A small helical binder on an LprI-like domain, one change after another

Target, a lysozyme inhibitor LprI-like N-terminal domain-containing protein from unclassified Dyella: MDARRSEKATVTPRESAPQERPRITAFIAIAAGLTTERAAQDGRLNTTYKALLGKLQGEAKDDLVIAERARLDFHNKSDSLESALYGDGRVADLEVTQNEVFRLCERANTLERYLSIANDL
Starting binder, a minibinder of 69 residues: MSLLSYIKSVISPLESFSGITGSSVAKSLVSPLKDVEEEVEEDGDDDDDVVRRLVVIFIRFFFYVIFFR

Backbone model:
């Protein structure tokens, strides 16, 4: 029908909207990936923590609650410190978020190891 | 090291490793880096600290997905 549609030349690559530039597209993709991963690791951390709470009793359970409160406090303060150290900016925000994700993952892994030990008792 | 040289030096081993592991997540991270490499090559921009830091974020995320999750 229309040769213009078959050519698909309505926009030039370099003067297109910002979201078409590879460095901007990569920024958006990794930002979305980090946000998704943060939610996943936070969810895994909390799910594992609840499972571990269900396995422990008495002093061990109390110690777990105390440890998780300290972990959360450390996590939040580390995030505040890193935001100050990395400064303002879109890339700095990604760097801080990535470190946040790594901390959550490391803690979730540790809690899973604890749960494995508790399940063997 | 120039930005283009740096990007090339990290893409090649990541692409090879992604192919060996067959990881679709790893492949999905390499593709945007290859697109950025082509953009940097076309622009001739050898000194962009924002892009360098973005590449580092990608590399860290790539290894995180493969080794730490």
């Amino acid at each position: 029908m229309d040769a213009r549609r078959s050519e698909k030349a309505t926009v030039t690559p370099r003067e297109s909207a910002p979201q078409e530039r590879p460095r901007i597209t990569a920024f958006i993709a990794i930002a979305a990936g980090l946000t998704t991963e943060r939610a996943a690791q936070d969810g895994r951390l909390n799910t594992t923590y609840k499972a571990l709470l269900g396995k422990l009793q008495g002093e061990a359970k109390d110690d777990l609650v105390i440890a998780e409160r300290a972990r959360l406090d450390f996590h939040n303060k580390s995030d505040s410190l890193e935001s100050a150290l990395y400064g303002d900016g879109r890339v700095a925000d990604l760097e801080v978020t990535q470190n946040e994700v790594f901390r959550l993952c490391e803690r979730a892994n540790t809690l899973e190891r604890y749960l494995s030990i508790a399940n063997d008792l | 090291m120039s930005l283009l040289s740096y990007i090339k030096s990290v893409i090649s081993p990541l692409e090879s490793f992604s192919g060996i592991t067959g990881s679709s997540v790893a492949k999905s991270l390499v593709s945007p880096l290859k697109d950025v490499e082509e953009e940097v090559e076309e622009d001739g921009d050898d000194d962009d600290d924002v892009v360098r830091r973005l590449v580092v974020i990608f590399i860290r995320f790539f290894f995180y997905v493969i080794f730490f999750r």

The site lies almost entirely on target helices. At one end are the arginines R21, R23 and R90. The middle is mostly nonpolar, with P22, A26, F27, A29, I30, L34, V91 and L94, and the acidic E95 at its edge. At the far end, E37, Q98, N99 and N109 surround V101, F102 and C105. The starting binder meets this surface mainly with its helices 2 and 3. Structures and outcomes alike are computed, not measured, so whether any of these designs binds is unknown. Each round applies its changes to the running best, which is replaced only when a design comes out ahead.

Round 1 makes E39D, D46L and L54M together, and the modelled interface deteriorates badly, so the starting design stays. On binder helix 2, E39 forms salt bridges with target R21 and R23 and its side chain hydrogen-bonds to the backbone of R23; D39 keeps no lasting contact. L46, in a loop, gains contact with target R23 and I24, and M54 on helix 3 touches A26, F27 and I30. The lost charge pairing may outweigh these gains, but the whole pose shifts and no single change can be blamed.

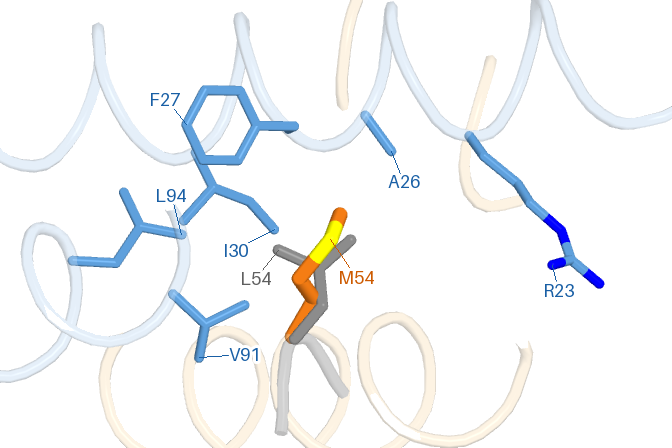
L54M, with the old side chain gray, the new one orange and target residues including A26, F27 and I30 blue. Dashes in these pictures mark polar contacts in a single prediction; only those that persist from model to model count as bonds in the text.

Round 2 makes S16E, L54M and F58L, and comes out ahead in the prediction; all three changes are carried forward. Binder residue 16, on helix 1, has no steady target contact before or after. On helix 3, M54 touches target A26 as well as F27, while L58 keeps I30 but gives up A26. Flexible, nonpolar side chains plausibly suit this greasy stretch, though the round cannot say which change helps.

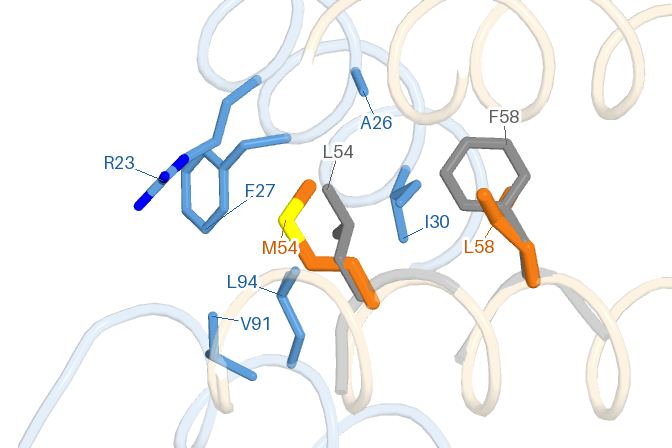
L54M and F58L beside target residues including A26, F27 and I30.

Round 3 makes P32V, V50I and R60Q, and is predicted to bind worse, so the running best stands. On binder helix 3, R60 hydrogen-bonds to target Q98 and N99 and lies against F102; Q60 keeps only faint contact with Q98 and F102. V32 and I50 also touch their neighbors, A26 and V91, more lightly than before. The shorter, uncharged glutamine may cost the most, but the three changes are not separated.

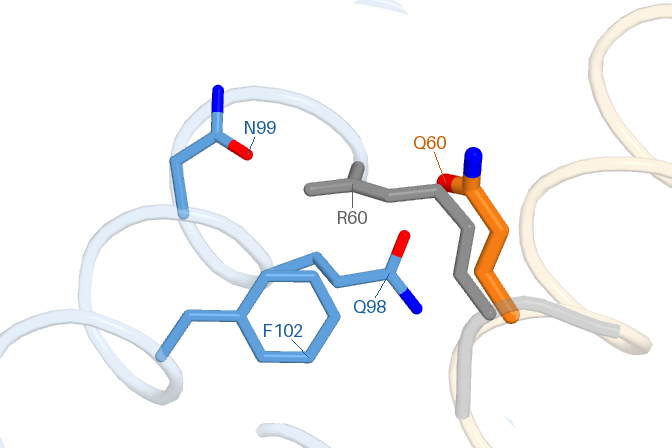
R60Q beside target Q98, N99 and F102.

Round 4 makes R53W alone, and the modelled interaction gets much weaker; the change is dropped. R53, on binder helix 3, rests on target V91 and forms a salt bridge with E95. W53 still touches both, adds A92 and hydrogen-bonds to E95, so contact is not what is missing. The likelier cost is the positive charge that faced an acidic residue.

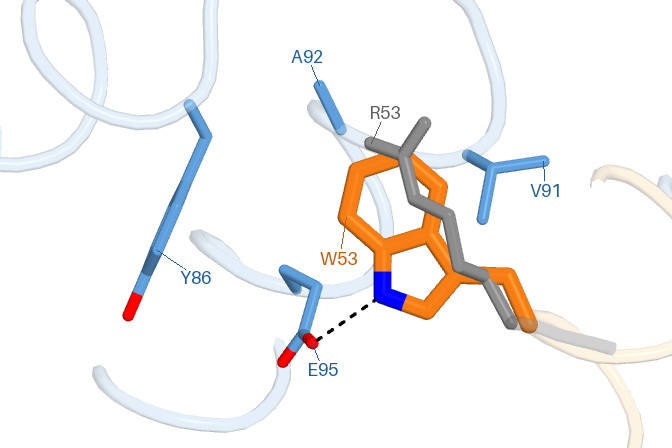
R53W beside target Y86, V91, A92 and E95.

Round 5 makes V50E alone, for a predicted gain, and it joins the running best. V50, at the start of binder helix 3, only rests against target V91. E50 keeps that contact and adds salt bridges with R23 and R90. A negative charge between two arginines is a natural match, and here the change stands on its own.

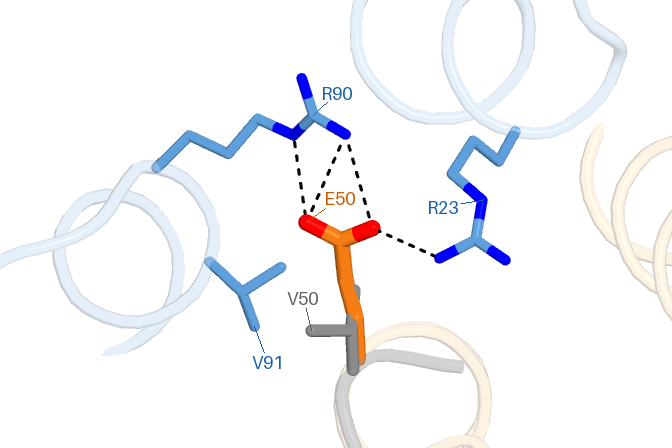
V50E beside target R23, R90 and V91.

Round 6 makes E39D alone, and it falls far behind in the prediction; E39 stays. D39 still touches target P22 and pairs with R23, but it loses the salt bridge with R21 and the hydrogen bond to the backbone of R23. The charge is unchanged, so the shorter side chain is the probable problem.

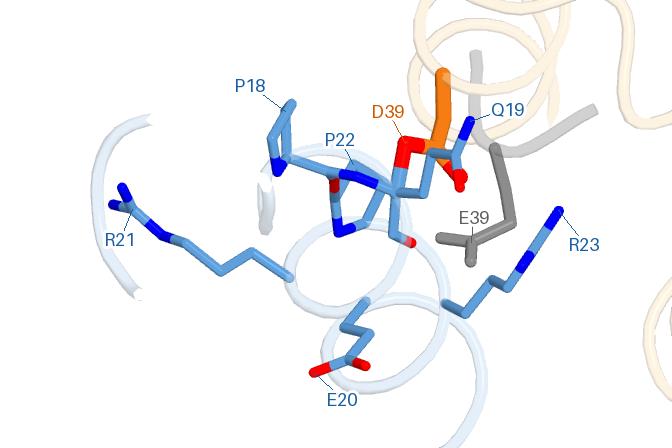
E39D beside target residues including R21, P22 and R23.

Round 7 makes E42W alone, and the modelled interface deteriorates, so E42 is kept. On binder helix 2, E42 only grazes target P22, and W42 has no steady contact at all. Nearby, D35 and E38 lose their hold on P22. A large, nonpolar ring with nothing to rest on may be poorly placed, but the contacts give only a partial explanation.

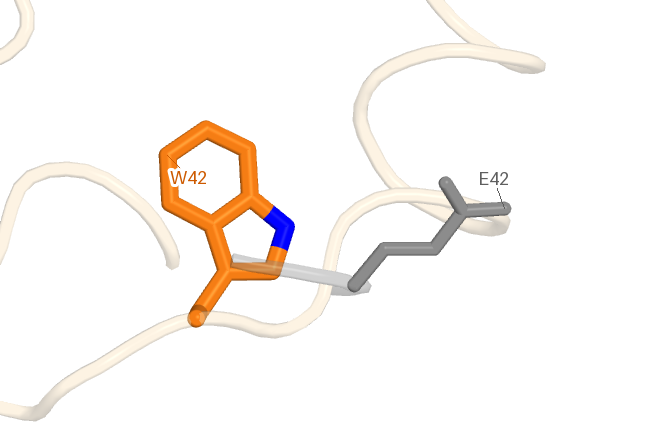
E42W, with the old binder laid onto the new pose and no target residue close enough to be drawn.

Round 8 makes E39M, E50K and I57V, and a large predicted loss follows; none is kept. M39 still touches target P22 and R23 but cannot form a salt bridge. K50 keeps V91 and loses its pairing with R23 and R90. V57, on helix 3, holds the same contacts as I57, including its backbone hydrogen bond to Q98. Losing two negative charges beside arginines is the likely cause, though the changes came together.

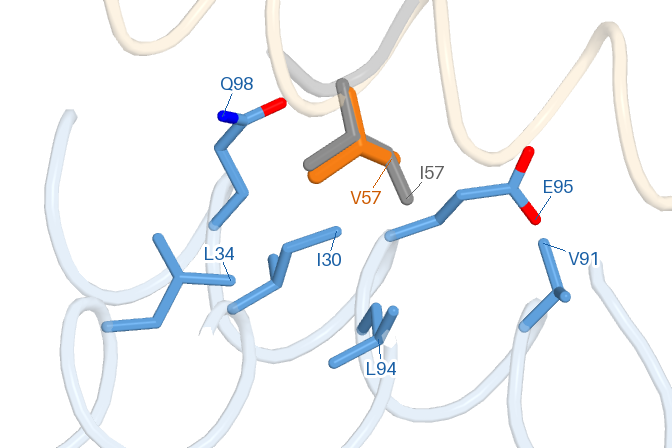
I57V beside target residues including L94, E95 and Q98.

Round 9 makes D35E alone, and is predicted to bind far worse; D35 remains. On binder helix 2, D35 sits against target P22 and T25, whereas E35 has only slight contact with T25. The binder's E39 also loses its salt bridge with R21. The longer acidic side chain seems to gain no charged partner here to repay what it gives up.

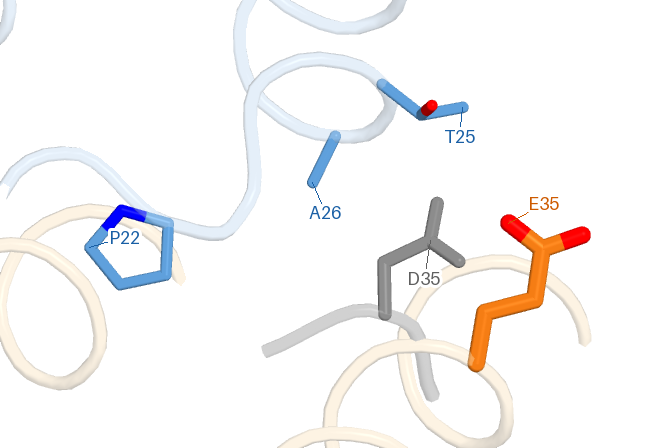
D35E beside target P22, T25 and A26.

Round 10 makes E50K alone, and the modelled interaction weakens greatly, so E50 is retained. K50 still rests against target V91, but both salt bridges, with R23 and R90, are gone. A positive side chain near two arginines would be expected to repel them.

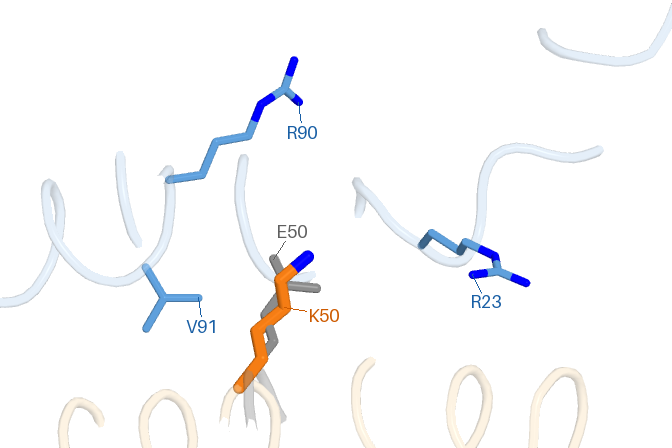
E50K beside target R23, R90 and V91.

Round 11 makes D48G, R53A and F61R, and ends far behind the running best, which is unchanged. Before, D48 pairs with target R23, R53 pairs with E95, and F61 lies against L34 and E37. The new complex is not modelled reliably enough to read its contacts, so the loss cannot be traced to any one of the three.

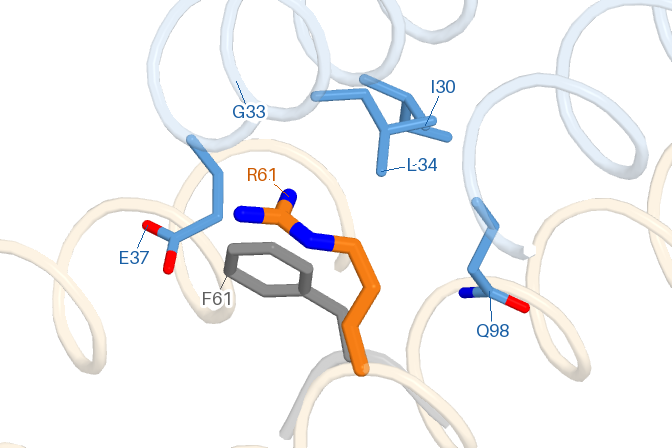
F61R beside target I30, G33, L34, E37 and Q98.

Round 12 makes F68L alone, and it brings a steep predicted loss; F68 stays. Near the end of binder helix 3, F68 touches target C105 and E106, and its backbone hydrogen-bonds to N109. L68 keeps the backbone bond but not the side-chain contacts. Leucine is nonpolar too, so the missing aromatic ring may be what matters.

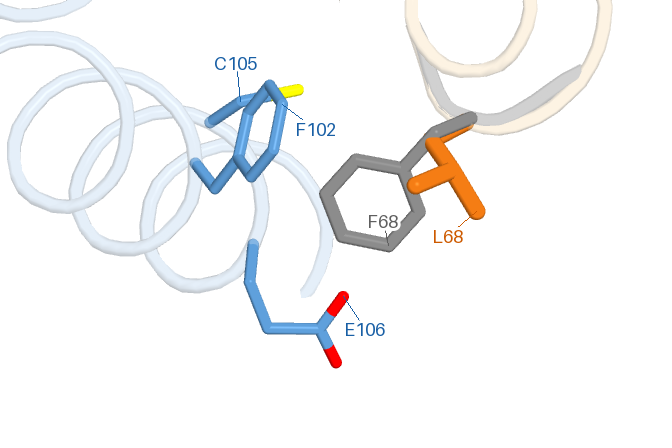
F68L beside target F102, C105 and E106.

Round 13 makes D35R, Y64I and R69N, and the modelled interface is much poorer, so all three are dropped. R35 keeps target P22 but not T25. I64 still touches E37, V101 and F102, without Y64's hydrogen bond to E37 or its contact with C105. N69 only brushes E37, where R69 formed a salt bridge. Weaker polar pairing with E37 is a plausible cause, not an isolated one.

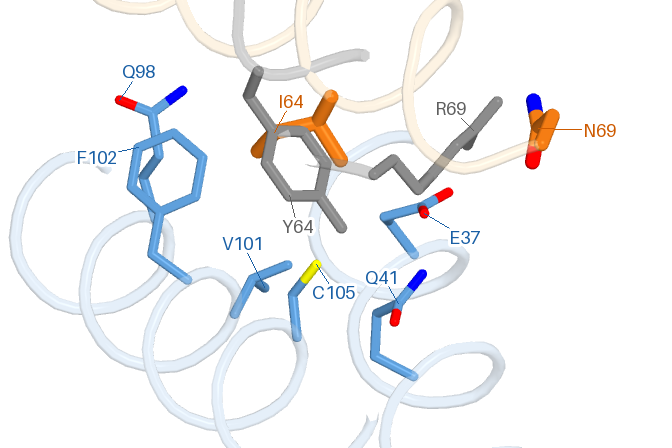
Y64I and R69N beside target residues including E37, V101, F102 and C105.

Round 14 makes E39Q, D48E and Y64L, and comes out far behind in the prediction; the running best holds. Q39 touches target R23 but has no charge to pair with it, and E48 makes no steady contact where D48 met R23. L64 keeps E37, V101 and F102 but loses the hydrogen bond to E37. Each change gives up a polar interaction, which probably adds up, though the shares are unknown.

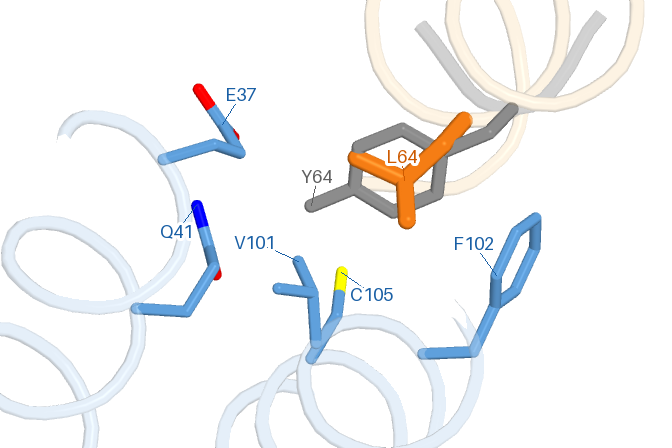
Y64L beside target E37, Q41, V101, F102 and C105.

Round 15 makes D35G, E42D and F68L, and is predicted to bind far worse, so nothing is carried forward. G35 has no side chain to meet target P22 and T25, D42 makes no steady contact, and L68 again keeps only its backbone hydrogen bond to N109. F68L was costly alone and may account for much of this, but the other two are not tested apart.

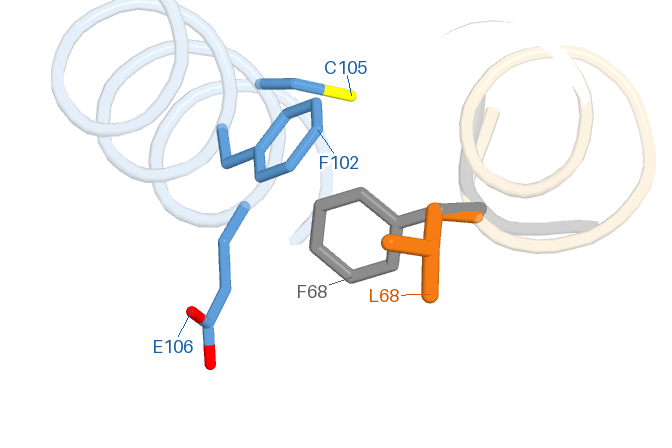
F68L, as part of this combination, beside target F102, C105 and E106.

Round 16 makes V36F, D43Q and I57L, and the modelled interaction gets far weaker; the running best stays. F36 adds contact with target R23 to that with A26, and L57 keeps all of I57's contacts and gains Q98. Q43, however, loses the salt bridges that D43 forms with R21 and R23. That missing charge is the clearest suspect within the group.

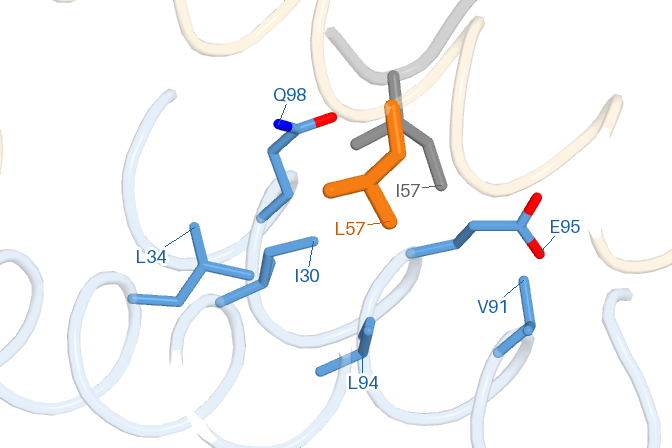
I57L beside target residues including L94, E95 and Q98.

Round 17 makes E39L, E50F and R53K, for another large predicted loss, and all are set aside. L39 still touches target P22 and R23, F50 touches R23 and V91, and K53 touches V91. None keeps the salt bridges of the residue it replaces. Surface contact alone apparently does not make up for them, though the three are not separated.

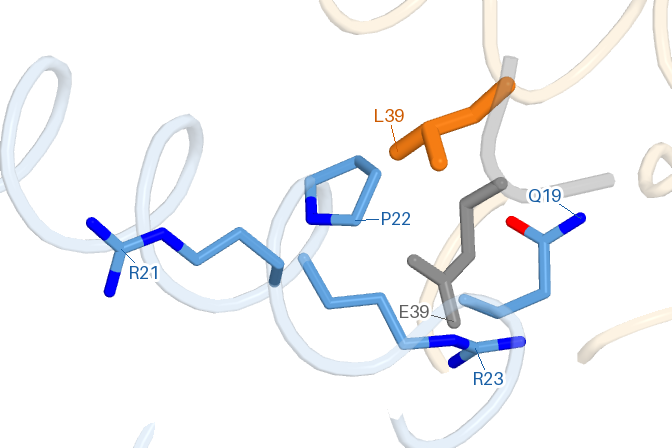
E39L beside target Q19, R21, P22 and R23.

Round 18 makes F68H alone, and the prediction is practically level with the running best, which keeps F68. H68 retains the backbone hydrogen bond to target N109 and loses contact with C105 and E106, just as L68 does. Those contacts therefore don't explain leucine's poor result. Histidine is aromatic, which fits the idea that a ring is favored here.

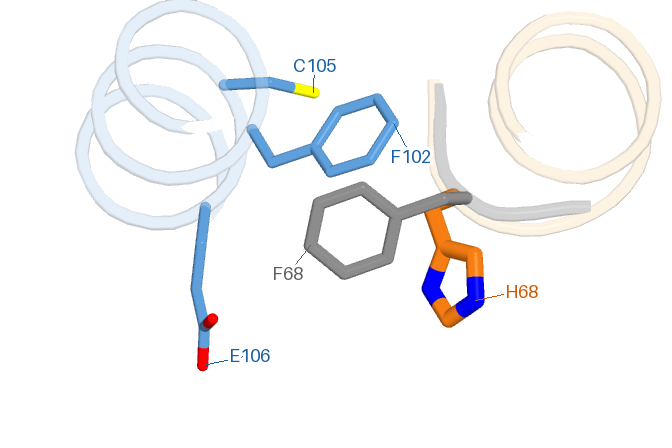
F68H beside target F102, C105 and E106.

Round 19 makes P32I, D35L and V36I, and the modelled interface improves, so all three are carried forward. On binder helix 2, I32 reaches target A26, A29 and I30, where P32 touched only A26. L35 keeps P22 and T25 and adds A26, and I36 sits more firmly on A26 than V36 did. Larger nonpolar side chains suit this nonpolar patch, but the gain belongs to the three together.

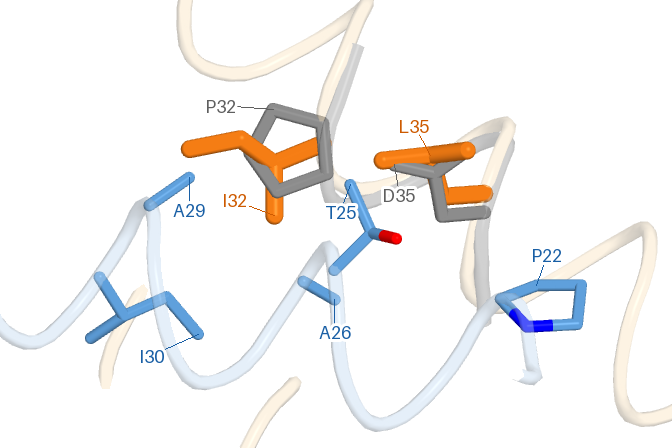
P32I and D35L beside target P22, T25, A26, A29 and I30.

This last running best is the overall best, predicted to be far better than the start. It carries S16E, P32I, D35L, V36I, V50E, L54M and F58L: MSLLSYIKSVISPLEEFSGITGSSVAKSLVSILKLIEEEVEEDGDDDDDEVRRMVVILIRFFFYVIFFR

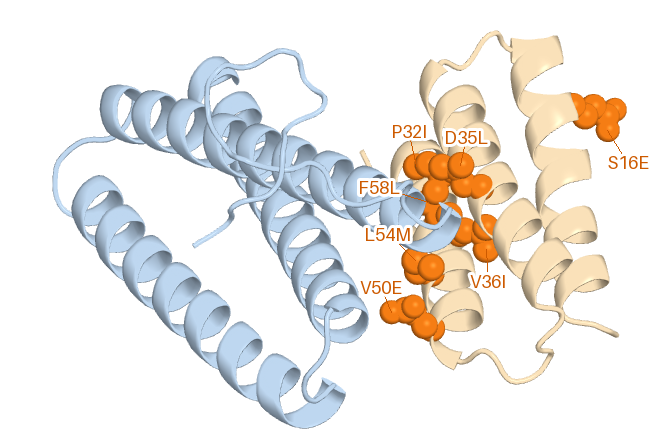
The whole final complex, target pale blue and binder pale orange, with the side chains that differ from the start as orange spheres.

What the predictions favor is a binder that matches each part of this site in kind. Facing target R21, R23 and R90, they favor negative charge. Glutamate at 39 is the firmest case, since even aspartate is costly alone, and methionine, glutamine and leucine all appear in losing groups. Glutamate at 50 is supported by its own gain and by the large loss with lysine. D43 and D48 also pair with arginines, but they were changed only in company.

Over target A26, A29 and I30, the predictions favor nonpolar side chains at binder positions 32, 35 and 36, with isoleucine, leucine and isoleucine the best set found. Size alone is no guide: valine at 32 and phenylalanine at 36 both sit in losing groups. At 35, glutamate is clearly disfavored. M54 and L58 belong to a winning group, without separate proof for either.

Opposite target E95, arginine at 53 is favored, and tryptophan is a poor substitute despite ample contact. Toward the far end, R60, Y64 and R69 supply polar contacts to Q98, N99 and E37, and every group that replaced one of them lost. At 68, phenylalanine and histidine are predicted to be about equal and leucine much worse, so an aromatic side chain looks preferable. The things to avoid are positive charge beside the arginines, loss of a salt bridge in exchange for mere contact, and a bulky nonpolar residue such as tryptophan at 42, where the target offers it nothing to rest on.